Antibody mutations at a helix and loop of Ribonuclease BN

This site asks a binder to cover exposed nonpolar side chains while accommodating the charged ones beside them. It lies on Ribonuclease BN from Metallosphaera tengchongensis, where a helix displays phenylalanine and methionine amid glutamate, lysine and arginine.

Target sequence, possibly one domain of the protein: MLNFDNMIWNKLVVYLDLRMKGKKVSFLNLGSSLGISDKSNKLNAIVFTISENENIDLNKVIEVLSFAKTMRIEALMAIVDKYGDITYYNLEEISLHK

Starting antibody Fv: VH: QVQLVESGPGLVQPSQSLSITCTVSGFSLTSYIIHWVRQSPGKGLEWLGVIFPGGLTAYNAAFISRLSITKDNSKSQVFFKMNSLQPNDTAVYYCDRMRDYQDPEAYWGQGTLVTVSA VL: DVLMTQSPLSLPVSLGDQASISCRSSQTLLHKGGDDYLEWYLQKPGQSPKLLIYKASNRAYGVPDRFSGSGSGTDFTLKISRVEAEDLGVYYCFQDVQAPFTFGGGTKLEIK

Computed backbone of the complex, before any changes:
Amino acid sequence: MLNFDNMIWNKLVVYLDLRMKGKKVSFLNLGSSLGISDKSNKLNAIVFTISENENIDLNKVIEVLSFAKTMRIEALMAIVDKYGDITYYNLEEISLHK
Amino acid sequence: QVQLVESGPGLVQPSQSLSITCTVSGFSLTSYIIHWVRQSPGKGLEWLGVIFPGGLTAYNAAFISRLSITKDNSKSQVFFKMNSLQPNDTAVYYCDRMRDYQDPEAYWGQGTLVTVSA
Amino acid sequence: DVLMTQSPLSLPVSLGDQASISCRSSQTLLHKGGDDYLEWYLQKPGQSPKLLIYKASNRAYGVPDRFSGSGSGTDFTLKISRVEAEDLGVYYCFQDVQAPFTFGGGTKLEIK
Repeated sequence: MLNFDNMIWNKLVVYLDLRMKGKKVSFLNLGSSLGISDKSNKLNAIVFTISENENIDLNKVIEVLSFAKTMRIEALMAIVDKYGDITYYNLEEISLHK
Repeated sequence: QVQLVESGPGLVQPSQSLSITCTVSGFSLTSYIIHWVRQSPGKGLEWLGVIFPGGLTAYNAAFISRLSITKDNSKSQVFFKMNSLQPNDTAVYYCDRMRDYQDPEAYWGQGTLVTVSA
Repeated sequence: DVLMTQSPLSLPVSLGDQASISCRSSQTLLHKGGDDYLEWYLQKPGQSPKLLIYKASNRAYGVPDRFSGSGSGTDFTLKISRVEAEDLGVYYCFQDVQAPFTFGGGTKLEIK
């Protein structure tokens, strides 16, 4: 129950921040994920939300990356600190150069 | 052997809901994405939507108001539900494991014909 | 949405002929990563579609080298160098560069 409540609060904090920045935002059915759409209601990005001190669930991150690759959209991670401040990162597979 | 098998009602009355079950074997739904496509004489092949290993879904906007895709990983089953069928929804419905960008193989079920009576 | 237009709609051939099928898209299929996200499928009578070509020019596993794909951007071609009886059916192009993913209307390859 408490883990459920934490995921809701992280999503809600990020949702409100994106809405205040003028983004069209939706809740997705993968726990900690939000969608950002353009003016045509086309999905442009998926956002994985996490608390600063939370362990990263790699299976969920992998799904977010797979979803973004398949749907041809951007993947972002939003990290929420204990004060409610949010840092956004691009989630991309990084190739090692030879 | 990778296999997908669709099981549907065959005949549906107008305004009723369609339920199709896709049963998979030879692979796990926890590792692979499943797409739904239909084929009709009037509109040809149409992509309908997709479900991901962890349950994320995306739908063709033309169908999003009446389409729901769910699954039960332990039963190796994907469930396709579409509401408010009309005669122009008559089609062969497929579930498929489309290729990953690094995987050169795609697998389609045999399809199930759904007829919506006039 | 990306509209996929195939030509011809029907392509009668004799066995052993070369065949050429065209697919045009209403928007570029070239992804910012440099690949064209165009696939070709063959649907034989009574069967589901089978993947032939992905990323415009790469043959899927088990596809003979008499099949070749070419093109980029909005204009793509599937060629069959020597048509065999097993090649008969309907060919579809498919784009997955932009949702909703869309198919062409099909080209029927049939005996003269």

All structures and effects on binding here are a prediction model's estimates, presumably reasonable but never measured. Numbering runs sequentially along each chain, and residues labelled heavy-chain or light-chain belong to the antibody.

At the start, heavy-chain CDR-H2 lies against the target helix from Glu63 to Met71, and CDR-H3 reaches its Lys69. The light chain meets target Met71 and the loop residues Lys42 and Arg72. Each variant is made from and compared with the baseline, the best design so far.

1. Problem: Light-chain Gly34, in CDR-L1, has no lasting contact with the target. What does G34S do? Solution: It outperforms the starting design in silico and becomes the baseline. Serine makes no lasting contact either, but nearby light-chain His31 now rests against target Arg72. Replacing flexible glycine may favor a loop shape that brings the histidine into place.

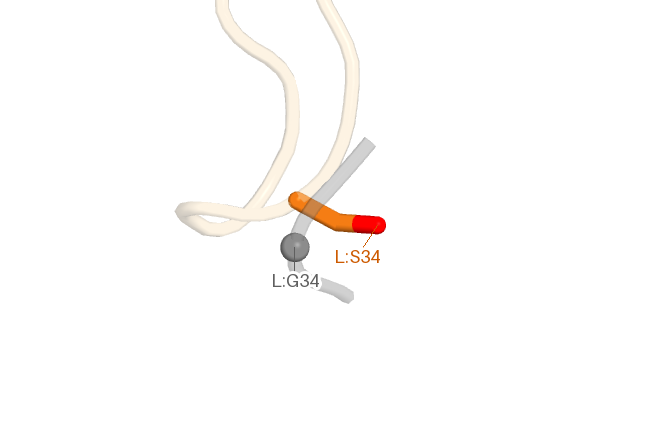
Light-chain G34S is shown with the old residue gray and the new orange; target residues, blue in close-ups, are too distant to appear here. Only one of the repeated predictions is pictured each time, with dashes for its possible hydrogen bonds; the text follows the consensus of the predictions, so the two can differ.

2. Problem: Heavy-chain D100N accompanies light-chain H31Y/V97L/Q98E. Heavy-chain Asp100 has no regular target partner, while light-chain His31 lies against target Arg72, light-chain Val97 grazes it, and light-chain Gln98 hydrogen-bonds to target Lys42. How does the combination fare? Solution: It ranks about the same, so the baseline stays. Tyrosine and leucine both contact Arg72, glutamate forms a salt bridge with Lys42, and asparagine remains unengaged. The salt bridge may barely repay the cost of shedding water, or the mutations may offset one another.

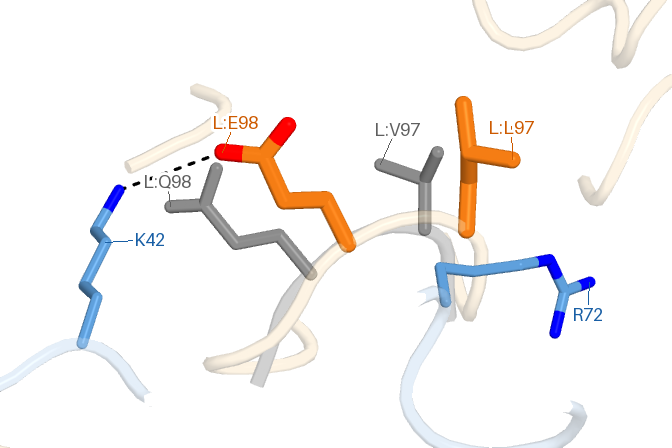
Light-chain Q98E/V97L appears with target Lys42 and Arg72.

3. Problem: Heavy-chain Pro53 brushes target Glu63, and heavy-chain Tyr101 leans on target Lys69. Light-chain Tyr37 rests on target Arg72, and light-chain Ala99 just reaches target Met71. What follows from heavy-chain P53H/Y101E with light-chain Y37D/A99W? Solution: The variant ranks far worse, and the model cannot place it reliably. Exchanging two aromatic rings for acids may remove useful packing, and tryptophan may crowd the interface, but no single mutation can be blamed.

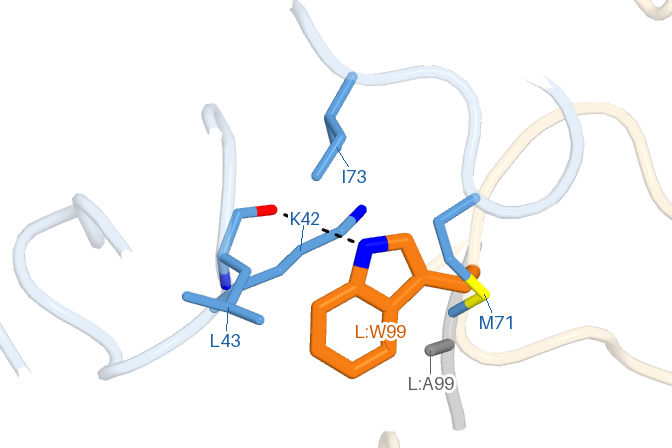
Light-chain A99W is drawn among target Lys42, Leu43, Met71 and Ile73.

4. Problem: Light-chain Phe101, in CDR-L3, sits against target Met71. What is the effect of F101I? Solution: It is predicted to be very harmful, leaving no dependable binding arrangement. Isoleucine is also nonpolar, so the loss suggests that methionine is better served by the reach and flat face of a ring.

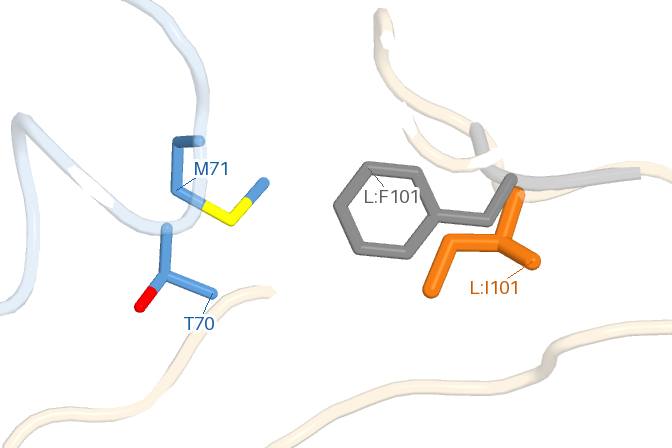
Light-chain F101I is laid onto the baseline's pose beside target Thr70 and Met71.

5. Problem: Heavy-chain Leu56, in CDR-H2, nestles among target Leu28, Leu30, Glu63 and Phe67, with a backbone hydrogen bond to Glu63. How does L56V compare? Solution: It underperforms severely in silico, and its position on the target becomes uncertain. Valine is shorter and branches closer to the backbone, so it probably cannot fill the same largely hydrophobic patch.

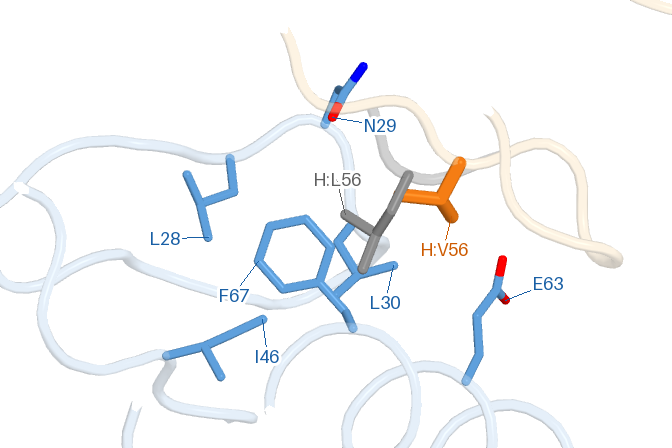
Heavy-chain L56V is shown with target Leu28, Asn29, Leu30, Ile46, Glu63 and Phe67.

6. Problem: Heavy-chain F52L/L56P/Y101L comes with light-chain V97I. The original residues respectively cover target Phe67 and Thr70, fill the patch around target Leu30, contact target Lys69, and skim target Arg72. What happens? Solution: This set ranks far worse and yields no trustworthy complex. Proline could distort CDR-H2 while the leucines give up aromatic surface, although this variant cannot separate those effects.

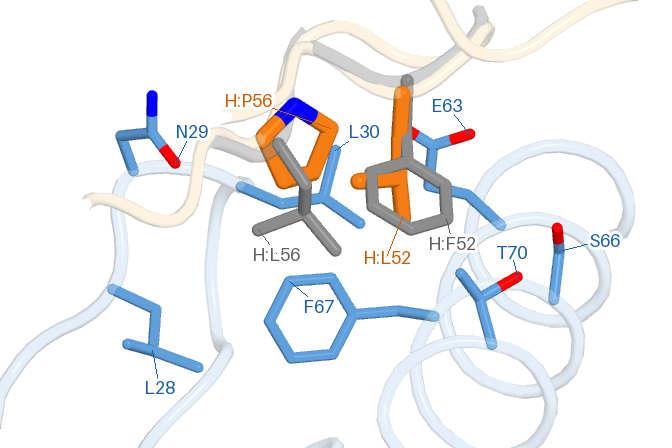
Heavy-chain L56P/F52L is overlaid on the baseline's pose near target residues including Leu30, Glu63, Phe67 and Thr70.

7. Problem: Heavy-chain Phe52, in CDR-H2, lies across target Phe67 and Thr70. What does F52L do alone? Solution: It is expected to hurt greatly, and the model finds no convincing placement. Leucine keeps the hydrophobic character but probably matches this face of the helix less well than a broad ring does.

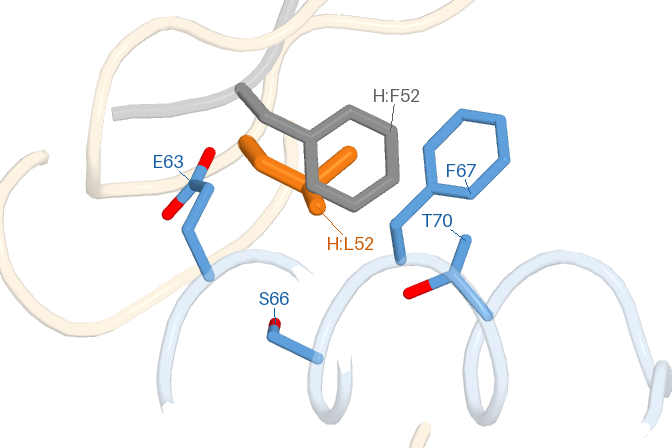
Heavy-chain F52L appears beside target Glu63, Ser66, Phe67 and Thr70.

8. Problem: Consider heavy-chain I34V/F52L/A58G/M98L. Heavy-chain Phe52 contacts target Phe67 and Thr70, heavy-chain Ala58 contacts target Phe67 and Met71, and heavy-chain Ile34 and Met98 have no persistent target partners. Where does this variant rank? Solution: It ranks worse than the baseline, though the drop is smaller than with F52L alone. Heavy-chain Leu52 meets target Glu63, Ser66 and Phe67, while the glycine only grazes alanine's former partners. Light-chain Ala99 gains a backbone hydrogen bond to target Lys42, but light-chain His31 and Phe101 lose contact with target Arg72 and Met71, respectively. The accompanying mutations may let the antibody settle differently, accommodating leucine at the expense of light-chain packing.

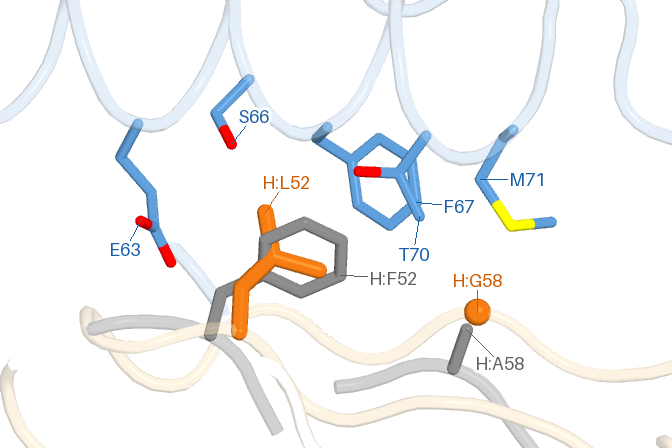
Heavy-chain F52L/A58G is drawn with target Glu63, Ser66, Phe67, Thr70 and Met71.

9. Problem: Light-chain His31, in CDR-L1, rests against target Arg72. What does H31Q change? Solution: The mutation is predicted to be harmful. Glutamine keeps no stable contact with the target, suggesting that a ring offers arginine a better surface than a flexible amide side chain does.

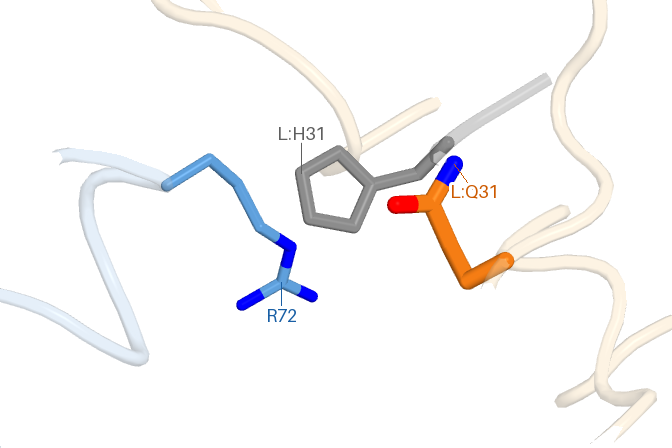
Light-chain H31Q is shown beside target Arg72.

10. Problem: Heavy-chain Pro53, in CDR-H2, makes glancing contact with target Glu63. How does P53A fare? Solution: It is predicted to be harmless but brings no clear gain, so the baseline keeps proline. Alanine touches Glu63 just as lightly, and the loop apparently holds its shape without the proline ring.

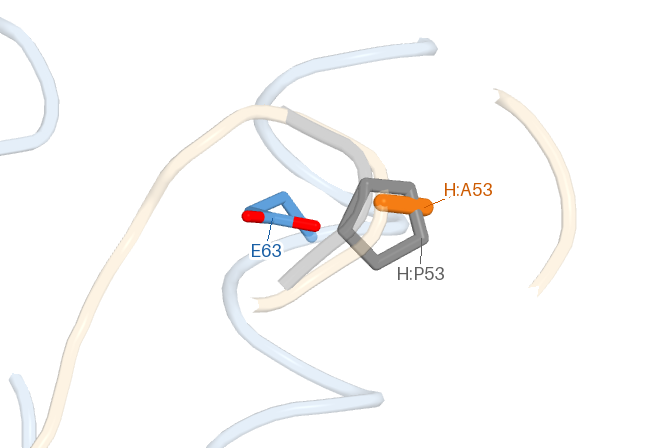
Heavy-chain P53A appears with target Glu63.

11. Problem: Heavy-chain Gly54 and Gly55 make backbone hydrogen bonds to target Glu63, and the latter also bonds to target Asn29. Light-chain Tyr37 and Phe101 contact target Arg72 and Met71, respectively. What comes of heavy-chain G54Q/G55R with light-chain Y37T/F101G? Solution: The variant underperforms by a wide margin in silico, with no reliable bound structure. Larger residues may disturb the glycine turn, but losing the light-chain Phe101 ring could be enough, judging from F101I.

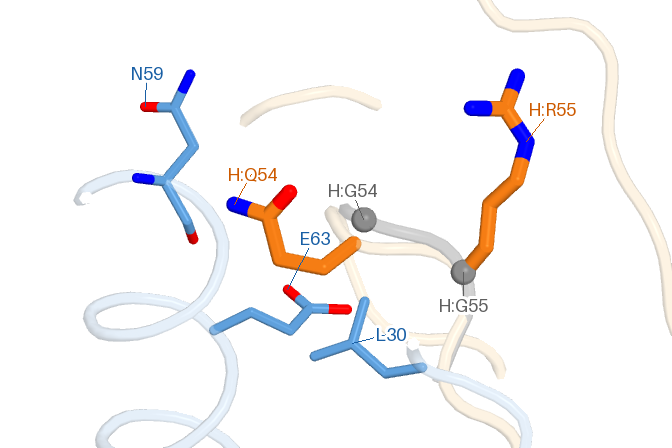
Heavy-chain G54Q/G55R is superimposed on the baseline's pose with target Leu30, Asn59 and Glu63.

12. Problem: Light-chain Asp96, in CDR-L3, engages target Arg72 through a salt bridge and a backbone hydrogen bond. What is expected of D96Y? Solution: It ranks worse. Both interactions disappear, and tyrosine only brushes target Thr70 and Arg72. A compact negative partner for arginine seems to suit this position better than a bulky neutral one.

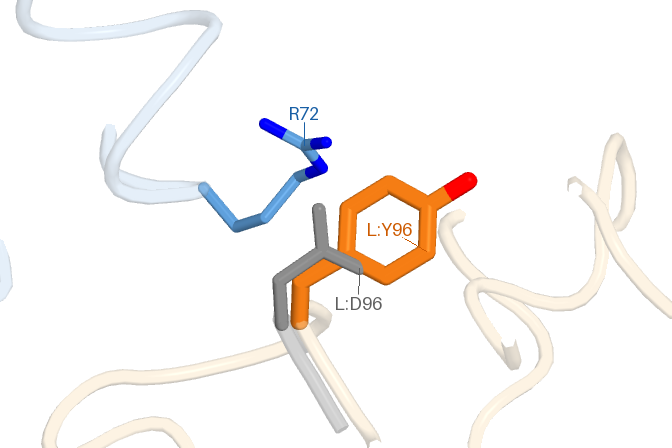
Light-chain D96Y is drawn next to target Arg72.

13. Problem: Light-chain Tyr37, in CDR-L1, lies alongside target Arg72. What does Y37D do by itself? Solution: It is expected to hurt, even though aspartate forms a salt bridge with Arg72. Since the baseline already pairs that arginine with light-chain Asp96, a second acid probably adds less than the aromatic packing it replaces.

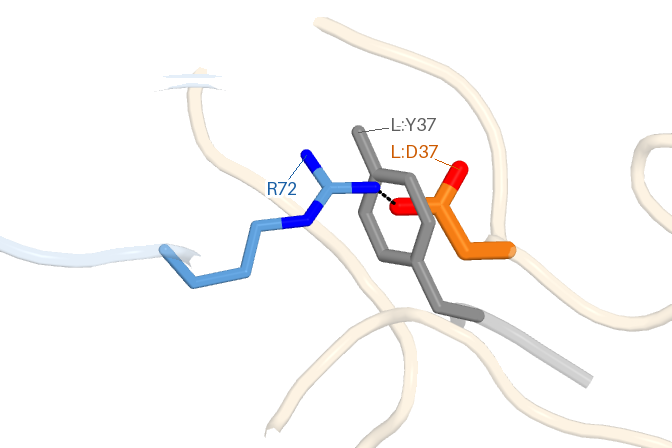
Light-chain Y37D is shown with target Arg72.

14. Problem: Heavy-chain Ile33, in CDR-H1, lightly touches target Ser66 and Thr70. How does I33A compare? Solution: It underperforms in silico, and alanine loses those contacts. Such faint contacts hardly explain the result; isoleucine may also support neighboring antibody residues.

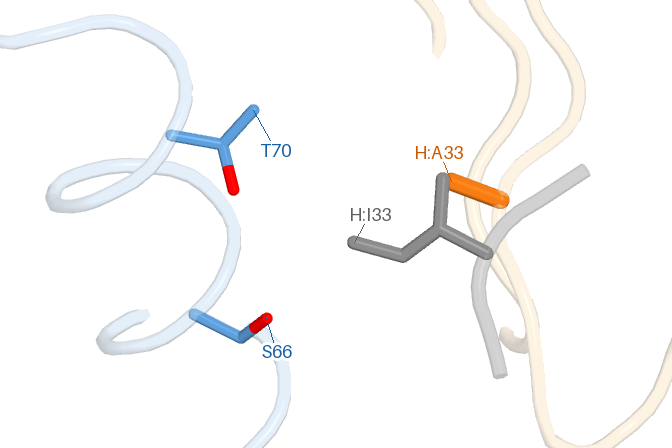
Heavy-chain I33A appears near target Ser66 and Thr70.

15. Problem: Heavy-chain T57V/Y101F/P104D is paired with light-chain H31Y. Heavy-chain Thr57 skims target Asn29 and Phe67, heavy-chain Tyr101 contacts target Lys69, heavy-chain Pro104 has no regular target partner, and light-chain His31 meets target Arg72. What results? Solution: The variant ranks better and becomes the baseline. Heavy-chain Phe101 spreads across target Lys69, Thr70 and Arg72, and light-chain Tyr31 keeps a ring against Arg72. Valine retains threonine's faint contacts, and aspartate stays unengaged. Removing the tyrosine hydroxyl may let the CDR-H3 ring settle closer, but none of these mutations is tested alone, so the credit belongs to the set.

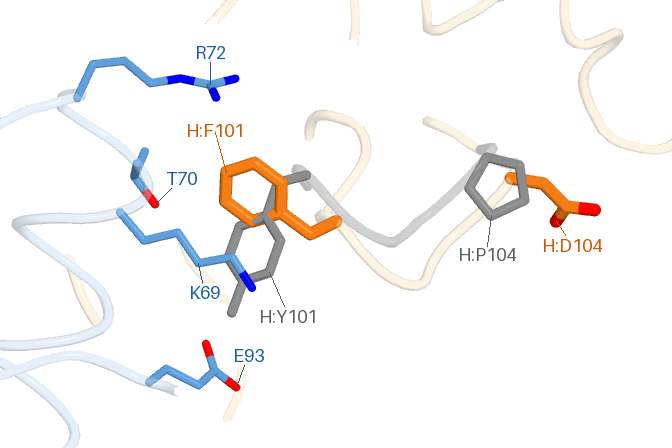
Heavy-chain Y101F/P104D is drawn with target Lys69, Thr70, Arg72 and Glu93.

The best design overall carries heavy-chain T57V/Y101F/P104D and light-chain G34S/H31Y. It ranks far better than the start. Its interface, modelled with moderate confidence, also includes a salt bridge from light-chain Lys32 to target Glu74.

Final antibody Fv: VH: QVQLVESGPGLVQPSQSLSITCTVSGFSLTSYIIHWVRQSPGKGLEWLGVIFPGGLVAYNAAFISRLSITKDNSKSQVFFKMNSLQPNDTAVYYCDRMRDFQDDEAYWGQGTLVTVSA VL: DVLMTQSPLSLPVSLGDQASISCRSSQTLLYKGSDDYLEWYLQKPGQSPKLLIYKASNRAYGVPDRFSGSGSGTDFTLKISRVEAEDLGVYYCFQDVQAPFTFGGGTKLEIK

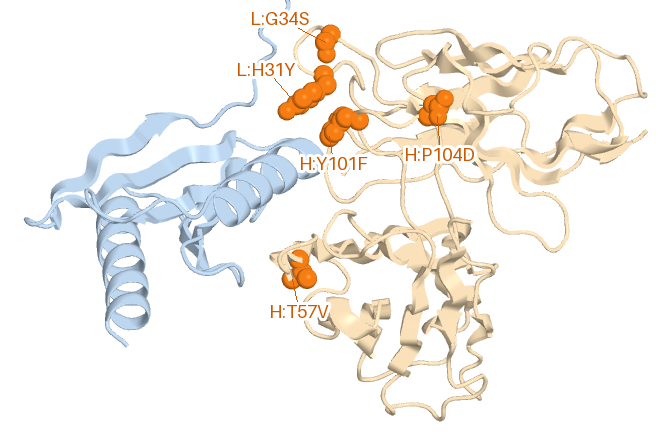
The final complex shows the target in pale blue and the antibody in pale orange, with side chains that differ from the start as orange spheres.

For this target, the predictions favor closely fitted nonpolar side chains along the helix: heavy-chain Phe52 over target Phe67 and Thr70, heavy-chain Leu56 reaching target Leu28 and Leu30, and light-chain Phe101 against target Met71. Around target Arg72, they favor an acid at light-chain position 96 and rings at light-chain positions 31 and 37, with light-chain Ser34 apparently helping indirectly. The best design also has heavy-chain Gly54 and Gly55 bonding to target Glu63, heavy-chain Ala58 against the helix, and heavy-chain Phe101 at its end, although these positions are varied only in combination.

The predictions argue against reshaping the central hydrophobic residues, even conservatively, against trimming heavy-chain Ile33, and against exchanging ring for acid or acid for ring around target Arg72. A new salt bridge is not enough reason to expect tighter binding when it costs existing packing.